Biochemist: Which surface of the target does this antibody Fv cover?

Structural biologist: A patch of strands and loops, rich in tryptophan and tyrosine, on an N-acetylmuramoyl-L-alanine amidase family protein from Clostridium butyricum. The structures, and each change's effect on binding, are computed rather than measured.

Biochemist: The target, possibly a single domain, reads: MKTGWHKDSDGKWYSLSQNGAMRTGWFRDNNEKWYLLNNSGAMVTGWIQNGNKWYYLNYDGSMAVDTTVNGYYVNKSGEWE

The starting Fv, our first baseline, reads: VH: EVQLQESGPGLVKPSETLSLTCTVSGFSLTSYSVSWVRQPPGKGLEWLGVMYYDGITLYNSVFKSRLTISKDNSKNQVSLKLSSVTAADTAVYYCARAPKYTGVMDYWGQGTLVTVSS VL: DIVLTQSPDSLAVSLGERATINCRASESVTKSSRNYLHWFQQKPGQPPKLLIYRGSNRASGIPDRFSGSGSRTDFTLTISSLQAEDVAVYYCHQHNPGSRTFGGGTKVEIK

Modelled complex:
């Protein structure tokens, strides 16, 4: 049974729970960083809208916080402001 | 001195893939984003997509299914591929850089005309 | 996508007179008092050139006669005293995270 982060043959990252279930949605890993897995379970990178808020997922999948990305400031909660 | 130079074939046949290269100098692709913008003859500007300094790409949703942008930091090159072209893809193609802080396209290449014709 | 509507499509102005170009966005391009709306000038046969960024900030080397104003959905580019070298097409451009678009352009000519 696979658990944790795995890079599939499609080149995309997936995260599996301790029970082997594929994670979807927002997930906070043991490194205290947030990640987003889409409905197919693939790790999201780049800009994403959730409700009226925008977030940036870095190349490693982690949510950017308290920084400026290409002219857009994201706060400590990762929200474009 | 900051420079961007577009290059590639000037003529592409319908249904084939348009491939262009933006060669940059005077700045690092690890510190600046590069966008692709096109202009059909006699018409306005269309934003196609961007290669961020960190390797993330963003595409105009109209072109997303046909468009790939990639880069090679060591060669100072950003590449554009647009598949399944038609005459509507005839345009001058520009690359333009943007700083991390502003995100605003402050330097542009001279552009290269690509004609899609049988 | 955020649609930018420029008006007028073309404008003829006498030398030394004021030219005013409007850009209306279908959604606000202002976030926390920052305007994500920019103005570019394109002279015949040349690539676009950045004039005004973030609604009102003049880019380096741009003469004082160019100014930008507005917020949210309504923005204006003003050329206070038109010069011969200002004959060009002017484009507004927005870059919100989910959408990056240009206006249709405004051609400015000498009357």
């Amino acid at each position: 049974m696979k658990t944790g982060w795995h890079k599939d043959s499609d080149g995309k990252w997936y995260s599996l729970s301790q029970n082997g279930a594929m994670r979807t949605g927002w997930f906070r890993d043991n490194n205290e960083k947030w990640y987003l897995l889409n409905n197919s379970g693939a790790m999201v990178t780049g800009w994403i809208q959730n409700g009226n808020k925008w977030y940036y997922l870095n190349y490693d999948g982690s949510m950017a916080v308290d920084t400026t990305v290409n002219g857009y400031y994201v706060n400590k909660s990762g929200e474009w402001e | 001195e900051v420079q961007l130079q577009e290059s590639g074939p000037g003529l592409v046949k319908p249904s084939e893939t348009l491939s262009l290269t933006c060669t940059v100098s005077g700045f690092s692709l690890t510190s600046y984003s590069v966008s692709w913008v096109r202009q059909p003859p006699g018409k306005g500007l269309e934003w196609l997509g961007v290669m961020y300094y960190d390797g993330i790409t963003l595409y105009n949703s109209v072109f997303k299914s046909r468009l790939t942008i990639s880069k090679d930091n060591s060669k100072n090159q950003v590449s554009l591929k647009l598949s399944s072209v038609t005459a509507a893809d005839t345009a001058v193609y520009y690359c333009a850089r943007a700083p991390k802080y502003t995100g605003v396209m402050d330097y542009w290449g001279q552009g290269t005309l690509v004609t899609v014709s049988s | 996508d955020i649609v930018l509507t420029q008006s007028p499509d073309s404008l003829a102005v006498s030398l030394g007179e004021r030219a005013t170009i409007n850009c209306r966005a279908s959604e606000s391009v202002t976030k926390s008092s920052r305007n994500y709306l920019h103005w570019f000038q394109q002279k015949p046969g040349q690539p676009p050139k950045l004039l005004i960024y973030r609604g009102s900030n003049r880019a380096s080397g741009i003469p004082d006669r160019f100014s930008g104003s507005g917020s949210r959905t309504d923005f204006t580019l003003t050329i206070s005293s038109l010069q011969a070298e200002d004959v060009a097409v002017y484009y507004c451009h927005q870059h919100n995270p989910g959408s990056r678009t240009f206006g249709g352009g405004t051609k400015v000519e000498i009357k």

Numbering runs sequentially along each chain, not by an antibody scheme. What is your verdict on VL Lys31Trp + VL Ser32Asn?

Structural biologist: Unfavourable; predicted binding goes down. VL Lys31 lies against target Trp80 and Glu81, while VL Ser32 grazes that glutamate. Losing a positive charge there may hurt, but the mutant has no reliable pose, and the changes aren't separated.

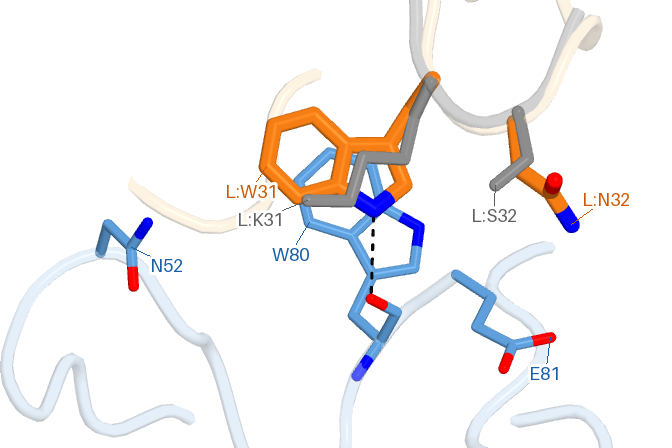
VL Lys31Trp + VL Ser32Asn, old side chains gray and new ones orange, with target Asn52, Trp80 and Glu81 in blue. The close-ups each come from a single predicted structure, whose polar contacts are dashed; a bond that most other predictions lack is treated as absent in the text.

Biochemist: Does VL Gly98Val improve affinity?

Structural biologist: No, modelled affinity is steady. Glycine only brushes target Trp54, whereas valine rests against it and target Trp47. Hydrogen bonds appear nearby, but VL Pro97 loses its packing against target Trp54, so the gains may be offset. The baseline stays.

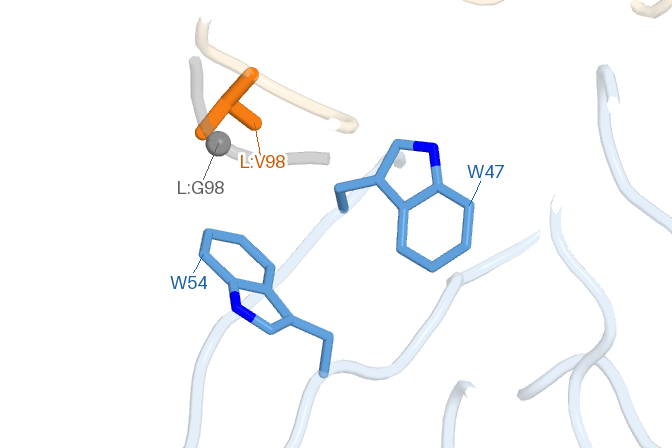
VL Gly98Val with target Trp47 and Trp54.

Biochemist: Does VL Ser32Tyr + VL Arg100Trp improve or worsen binding?

Structural biologist: It is predicted to worsen it greatly. The serine just reaches target Glu81, and the arginine skims target Asn70 and Tyr72. Aromatic rings may not fit there, though no dependable pose shows why.

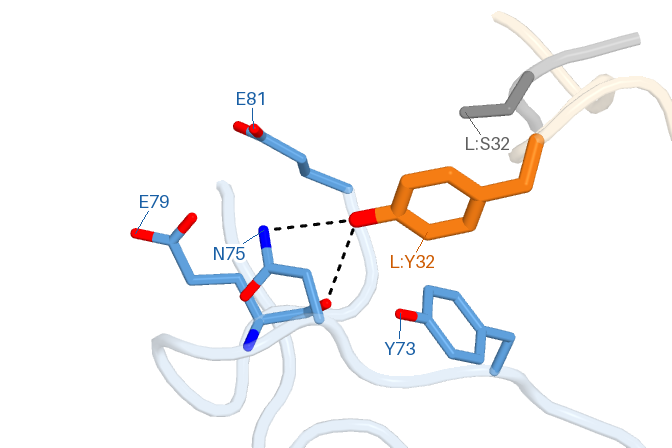
VL Ser32Tyr with target Tyr73, Asn75, Glu79 and Glu81.

Biochemist: How would you judge VH Gly103Ser + VL Tyr36Met?

Structural biologist: Very unfavourable; computed binding falls sharply, and placement is uncertain. VL Tyr36 hydrogen-bonds to the target's Gly71 backbone and Trp80, and nestles against its Tyr72 and Trp80. Methionine lacks both hydroxyl and ring. The serine could also crowd target Asn70 and Gly71, which the glycine only grazes.

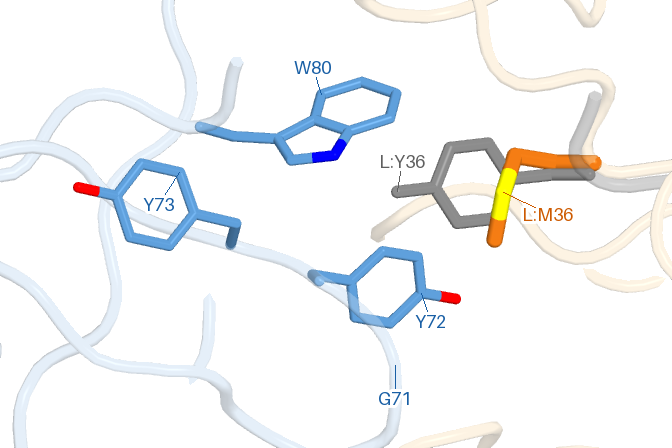
VL Tyr36Met, laid onto the baseline pose, with target Gly71, Tyr72 and Trp80.

Biochemist: Is affinity higher with VL Arg34Ile + VL Gly98Ala?

Structural biologist: No, it is expected to hold level, so neither change is kept. Isoleucine gives up arginine's hydrogen bond to the target's Glu81 backbone. Alanine meets target Trp54, and the VL Asn96 backbone bonds to target Tyr72. These effects may be small or may cancel.

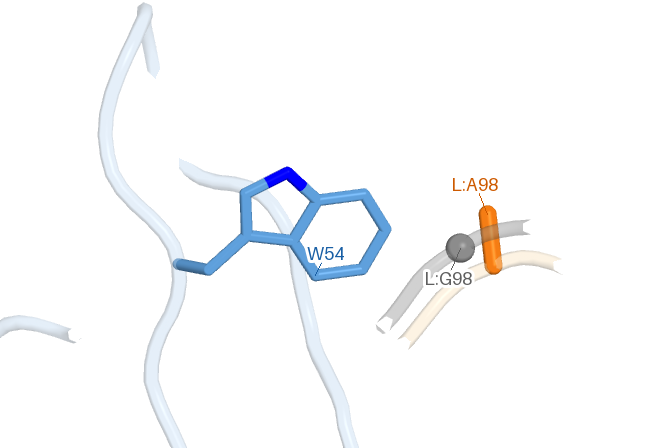
VL Gly98Ala with target Trp54.

Biochemist: Does VH Ser33Leu + VH Tyr101Phe help or hurt?

Structural biologist: It hurts badly in the prediction, leaving no trustworthy pose. VH Ser33 hydrogen-bonds to target Asn70, which leucine's bulkier, nonpolar side chain cannot do. VH Tyr101 only skirts target Thr68 and Gly71, so I suspect the leucine, without proof.

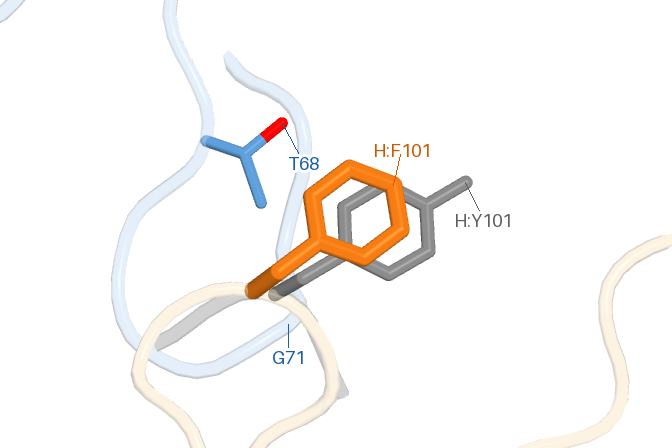
VH Tyr101Phe with target Thr68 and Gly71.

Biochemist: Your verdict on VH Tyr52His + VH Pro99Ile?

Structural biologist: Strongly unfavourable; modelled binding goes far down. VH Tyr52 hydrogen-bonds to target Trp47 and fits against the target's Trp47, Tyr56, Val69 and Asn70. The smaller histidine probably cannot span that patch. VH Pro99 hardly meets target Asn70 but may shape its own loop. The mutant's contacts are unresolved.

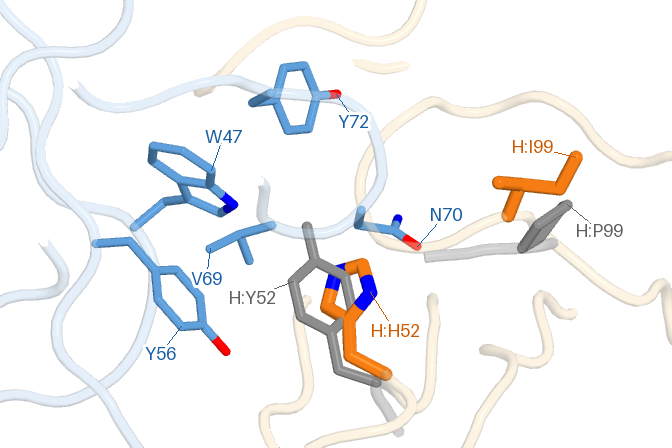
VH Tyr52His + VH Pro99Ile, laid onto the baseline pose, with target Trp47, Tyr56, Val69 and Asn70.

Biochemist: Does VH Thr102Asn + VL Arg34Tyr raise affinity?

Structural biologist: No, predicted affinity is flat, and the baseline stands. Asparagine, like threonine, brushes target Asn70 and Gly71. Tyrosine loses arginine's bond to the target's Glu81 backbone and finds no lasting partner. VH Tyr52 also leaves target Val69, and VL Arg54 loses its bond to target Gly71, apparently at little cost.

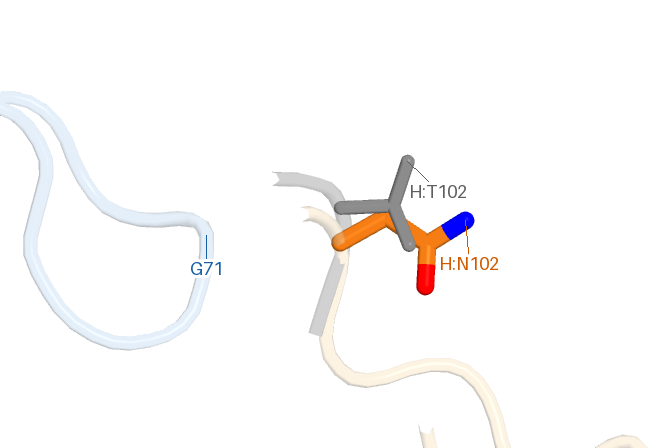
VH Thr102Asn with target Gly71.

Biochemist: Is binding better or worse with VH Tyr52Leu + VL Ser32Tyr?

Structural biologist: Far worse, as computed, with no convincing pose. Leucine is hydrophobic but lacks tyrosine's flat ring and cannot hydrogen-bond to target Trp47. The light-chain change adds bulk near target Glu81 and may share the blame.

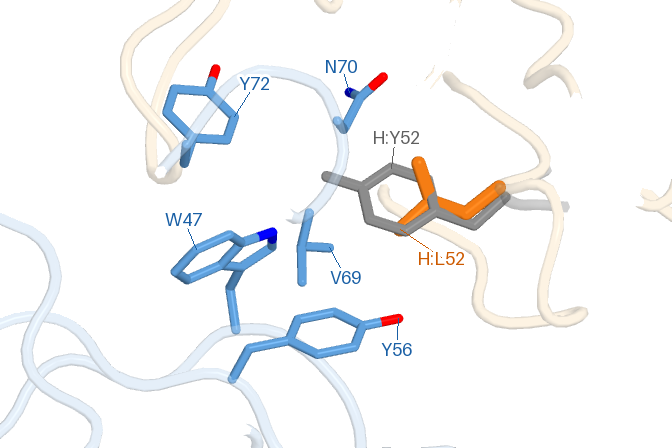
VH Tyr52Leu with target Trp47, Tyr56, Val69 and Asn70.

Biochemist: How do you rate VH Ser33Leu + VH Tyr52Leu?

Structural biologist: Very unfavourable; expected binding drops steeply. The mutant cannot be placed reliably, but it removes the side chains that hydrogen-bond to target Asn70 and Trp47. Hydrophobicity alone seems a poor substitute.

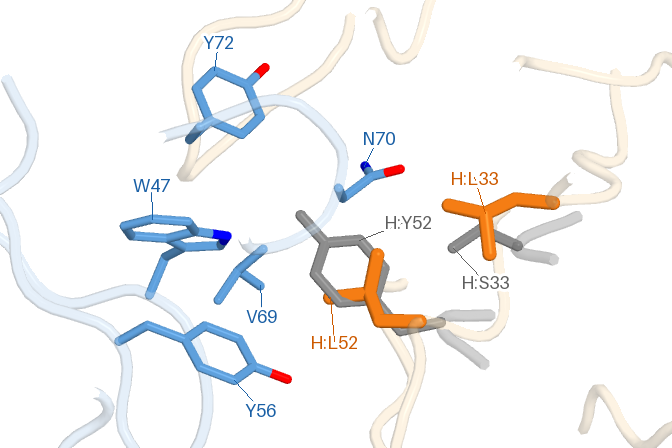
VH Ser33Leu + VH Tyr52Leu with target Trp47, Tyr56, Asn70 and Tyr72.

Biochemist: Does VH Ile56Asn + VH Tyr101Asp improve affinity?

Structural biologist: Yes, predicted affinity improves, and both changes enter the baseline. Isoleucine simply leans on the target's Thr45, Tyr56 and Tyr59. Asparagine still meets both rings, while its amide hydrogen-bonds to the target's Thr45, Tyr56 and Leu57 backbone. Nearby, VH Asp54 gains packing against those tyrosines and a bond to the target's Tyr59 backbone. VH Asp101, like the tyrosine before it, hardly reaches target Thr68 and Gly71. The new polar network is the likelier cause, though neither change is tested alone.

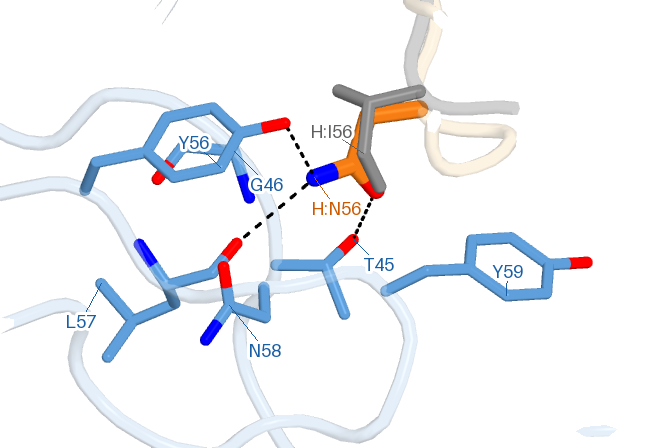
VH Ile56Asn with target Thr45, Tyr56, Leu57 and Tyr59.

Biochemist: Does VH Asp54Tyr + VH Ala98Leu strengthen or weaken binding?

Structural biologist: It weakens modelled binding severely, and no credible pose emerges. VH Asp54 bonds to the target's Tyr56 and Tyr59 backbone, an arrangement a large ring could disrupt. VH Ala98 only grazes target Asn70.

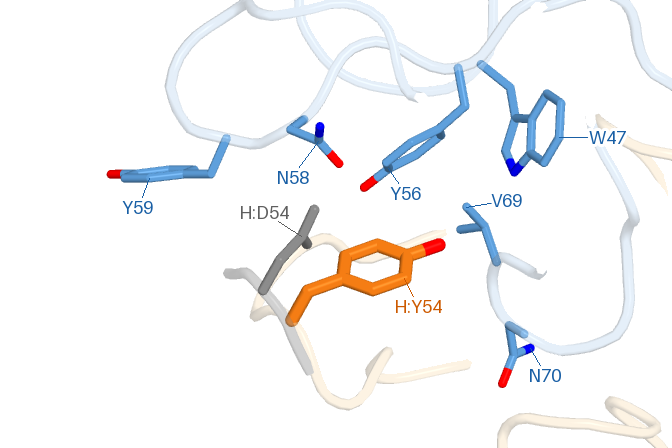
VH Asp54Tyr with target Tyr56, Asn58 and Tyr59.

Biochemist: And your verdict on VH Ala98Leu alone?

Structural biologist: Favourable; computed binding goes up, and this becomes the baseline. Leucine, like alanine, has only slight contact with target Asn70, but VH Tyr53 regains packing against that residue, so the benefit may be indirect. This also points to VH Asp54Tyr as the previous mutant's problem.

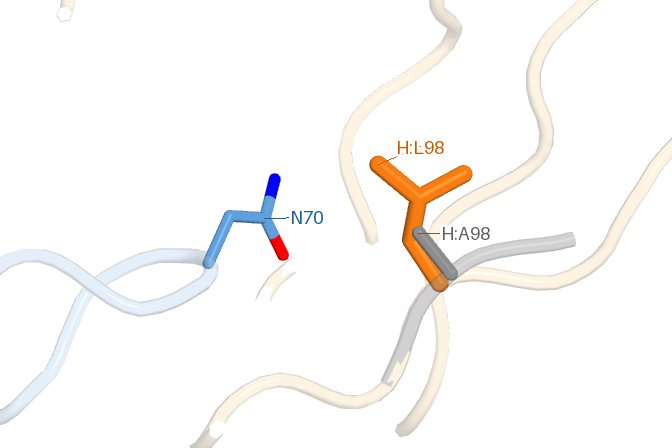
VH Ala98Leu with target Asn70.

Biochemist: Does affinity rise with VH Asp54Phe + VH Thr102Gly?

Structural biologist: No, it is predicted to plunge, with the pose uncertain. Phenylalanine cannot make aspartate's hydrogen bonds to target Tyr56 and Tyr59. The threonine scarcely meets target Asn70 and Gly71, although glycine might loosen the binder's loop.

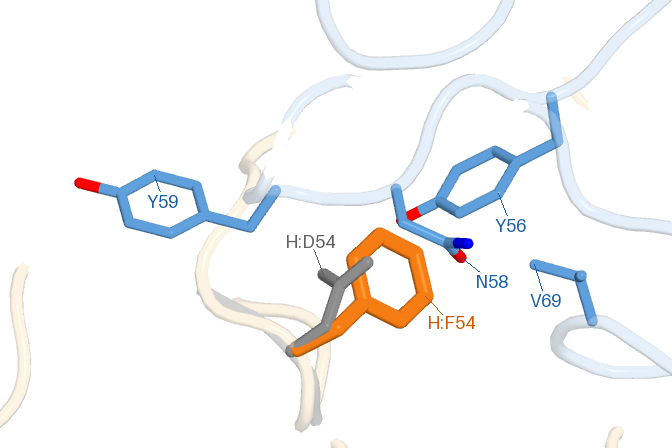
VH Asp54Phe, laid onto the baseline pose, with target Tyr56, Asn58 and Tyr59.

Biochemist: Does VH Asn56Gln + VH Thr102Asp improve or worsen binding?

Structural biologist: It worsens expected binding. Glutamine keeps asparagine's hydrogen-bond partners and adds the target's Gly46 backbone, but its packing shifts from target Tyr59 to Thr45. Meanwhile VH Tyr52 loses its bond to target Trp47 and its fit against target Tyr56 and Val69. The longer amide may displace that ring, or the new charge may interfere, though VH Asp102 still only skims target Asn70 and Gly71.

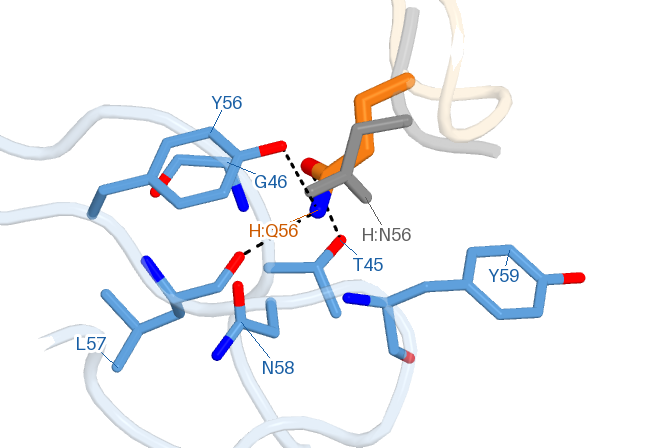
VH Asn56Gln with target Thr45, Gly46, Tyr56, Leu57 and Tyr59.

Biochemist: What verdict does VH Pro99Arg + VL Gly98Lys get?

Structural biologist: Favourable; predicted binding rises, and both changes join the baseline. Lysine lies against target Trp54, which glycine merely brushes. Arginine loses proline's faint contact with target Asn70 and has no stable partner. VH Leu98 now presses against that asparagine, while VH Lys100 loses its backbone bond to it and its packing against target Thr68. Valine and alanine at VL position 98 also reach the tryptophan in neutral mutants, so that contact alone doesn't explain the gain.

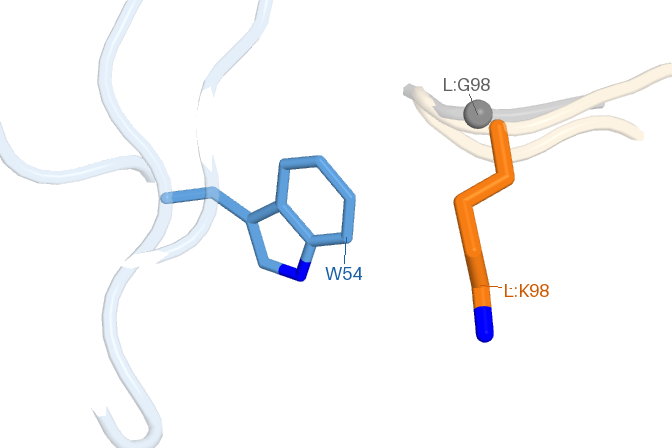
VL Gly98Lys with target Trp54.

Biochemist: Does VH Tyr52Leu + VH Gly103Arg increase affinity?

Structural biologist: No, modelled affinity drops heavily, without a reliable pose. Leucine again removes the ring that spans target Trp47, Tyr56, Val69 and Asn70. Arginine may also be too large where glycine sits lightly beside target Asn70 and Gly71.

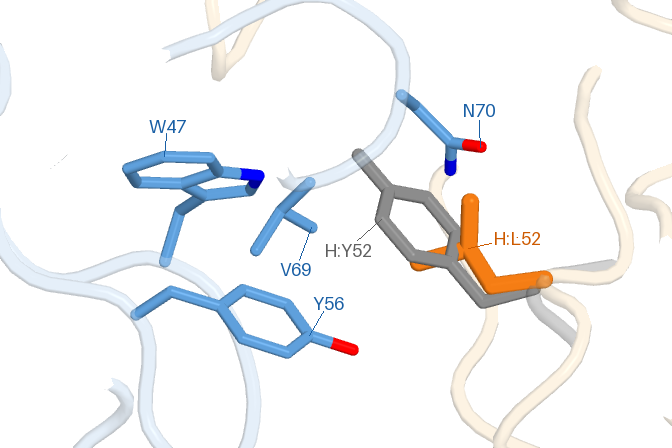
VH Tyr52Leu, laid onto the baseline pose, with target Trp47, Tyr56, Val69 and Asn70.

Biochemist: Which design comes out best overall?

Structural biologist: The one carrying VH Ile56Asn + VH Ala98Leu + VH Pro99Arg + VH Tyr101Asp + VL Gly98Lys. It is predicted to bind far better than the start, with a confidently modelled interface. Its sequence is: VH: EVQLQESGPGLVKPSETLSLTCTVSGFSLTSYSVSWVRQPPGKGLEWLGVMYYDGNTLYNSVFKSRLTISKDNSKNQVSLKLSSVTAADTAVYYCARLRKDTGVMDYWGQGTLVTVSS VL: DIVLTQSPDSLAVSLGERATINCRASESVTKSSRNYLHWFQQKPGQPPKLLIYRGSNRASGIPDRFSGSGSRTDFTLTISSLQAEDVAVYYCHQHNPKSRTFGGGTKVEIK

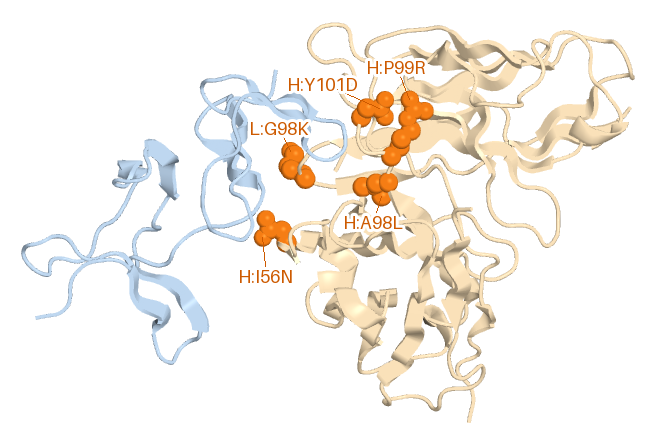
The whole final complex, target pale blue and binder pale orange, with side chains that differ from the start as orange spheres.

Biochemist: So what does this target want from a binder?

Structural biologist: The predictions favour rings against its aromatic surface: VH Tyr52 and VL Tyr36, which also hydrogen-bond, and VL Pro97, which goes untested. Around them they favour short polar side chains, with VH Ser33 bonding to target Asn70, and VH Asp54 and VH Asn56 engaging target Tyr56 and the neighbouring backbone. Leucine at VH position 98 is the only change that helps in isolation; VH Asn56 with VH Asp101, and VH Arg99 with VL Lys98, are supported as pairs. VL position 34 looks tolerant.

They disfavour mutants that replace either anchoring tyrosine, put leucine at VH position 33, or bring aromatic bulk to VH position 54 or VL positions 31 and 32, though those warnings rest on paired changes. An extra hydrogen bond seems a poor bargain if VH Tyr52 loses its seat.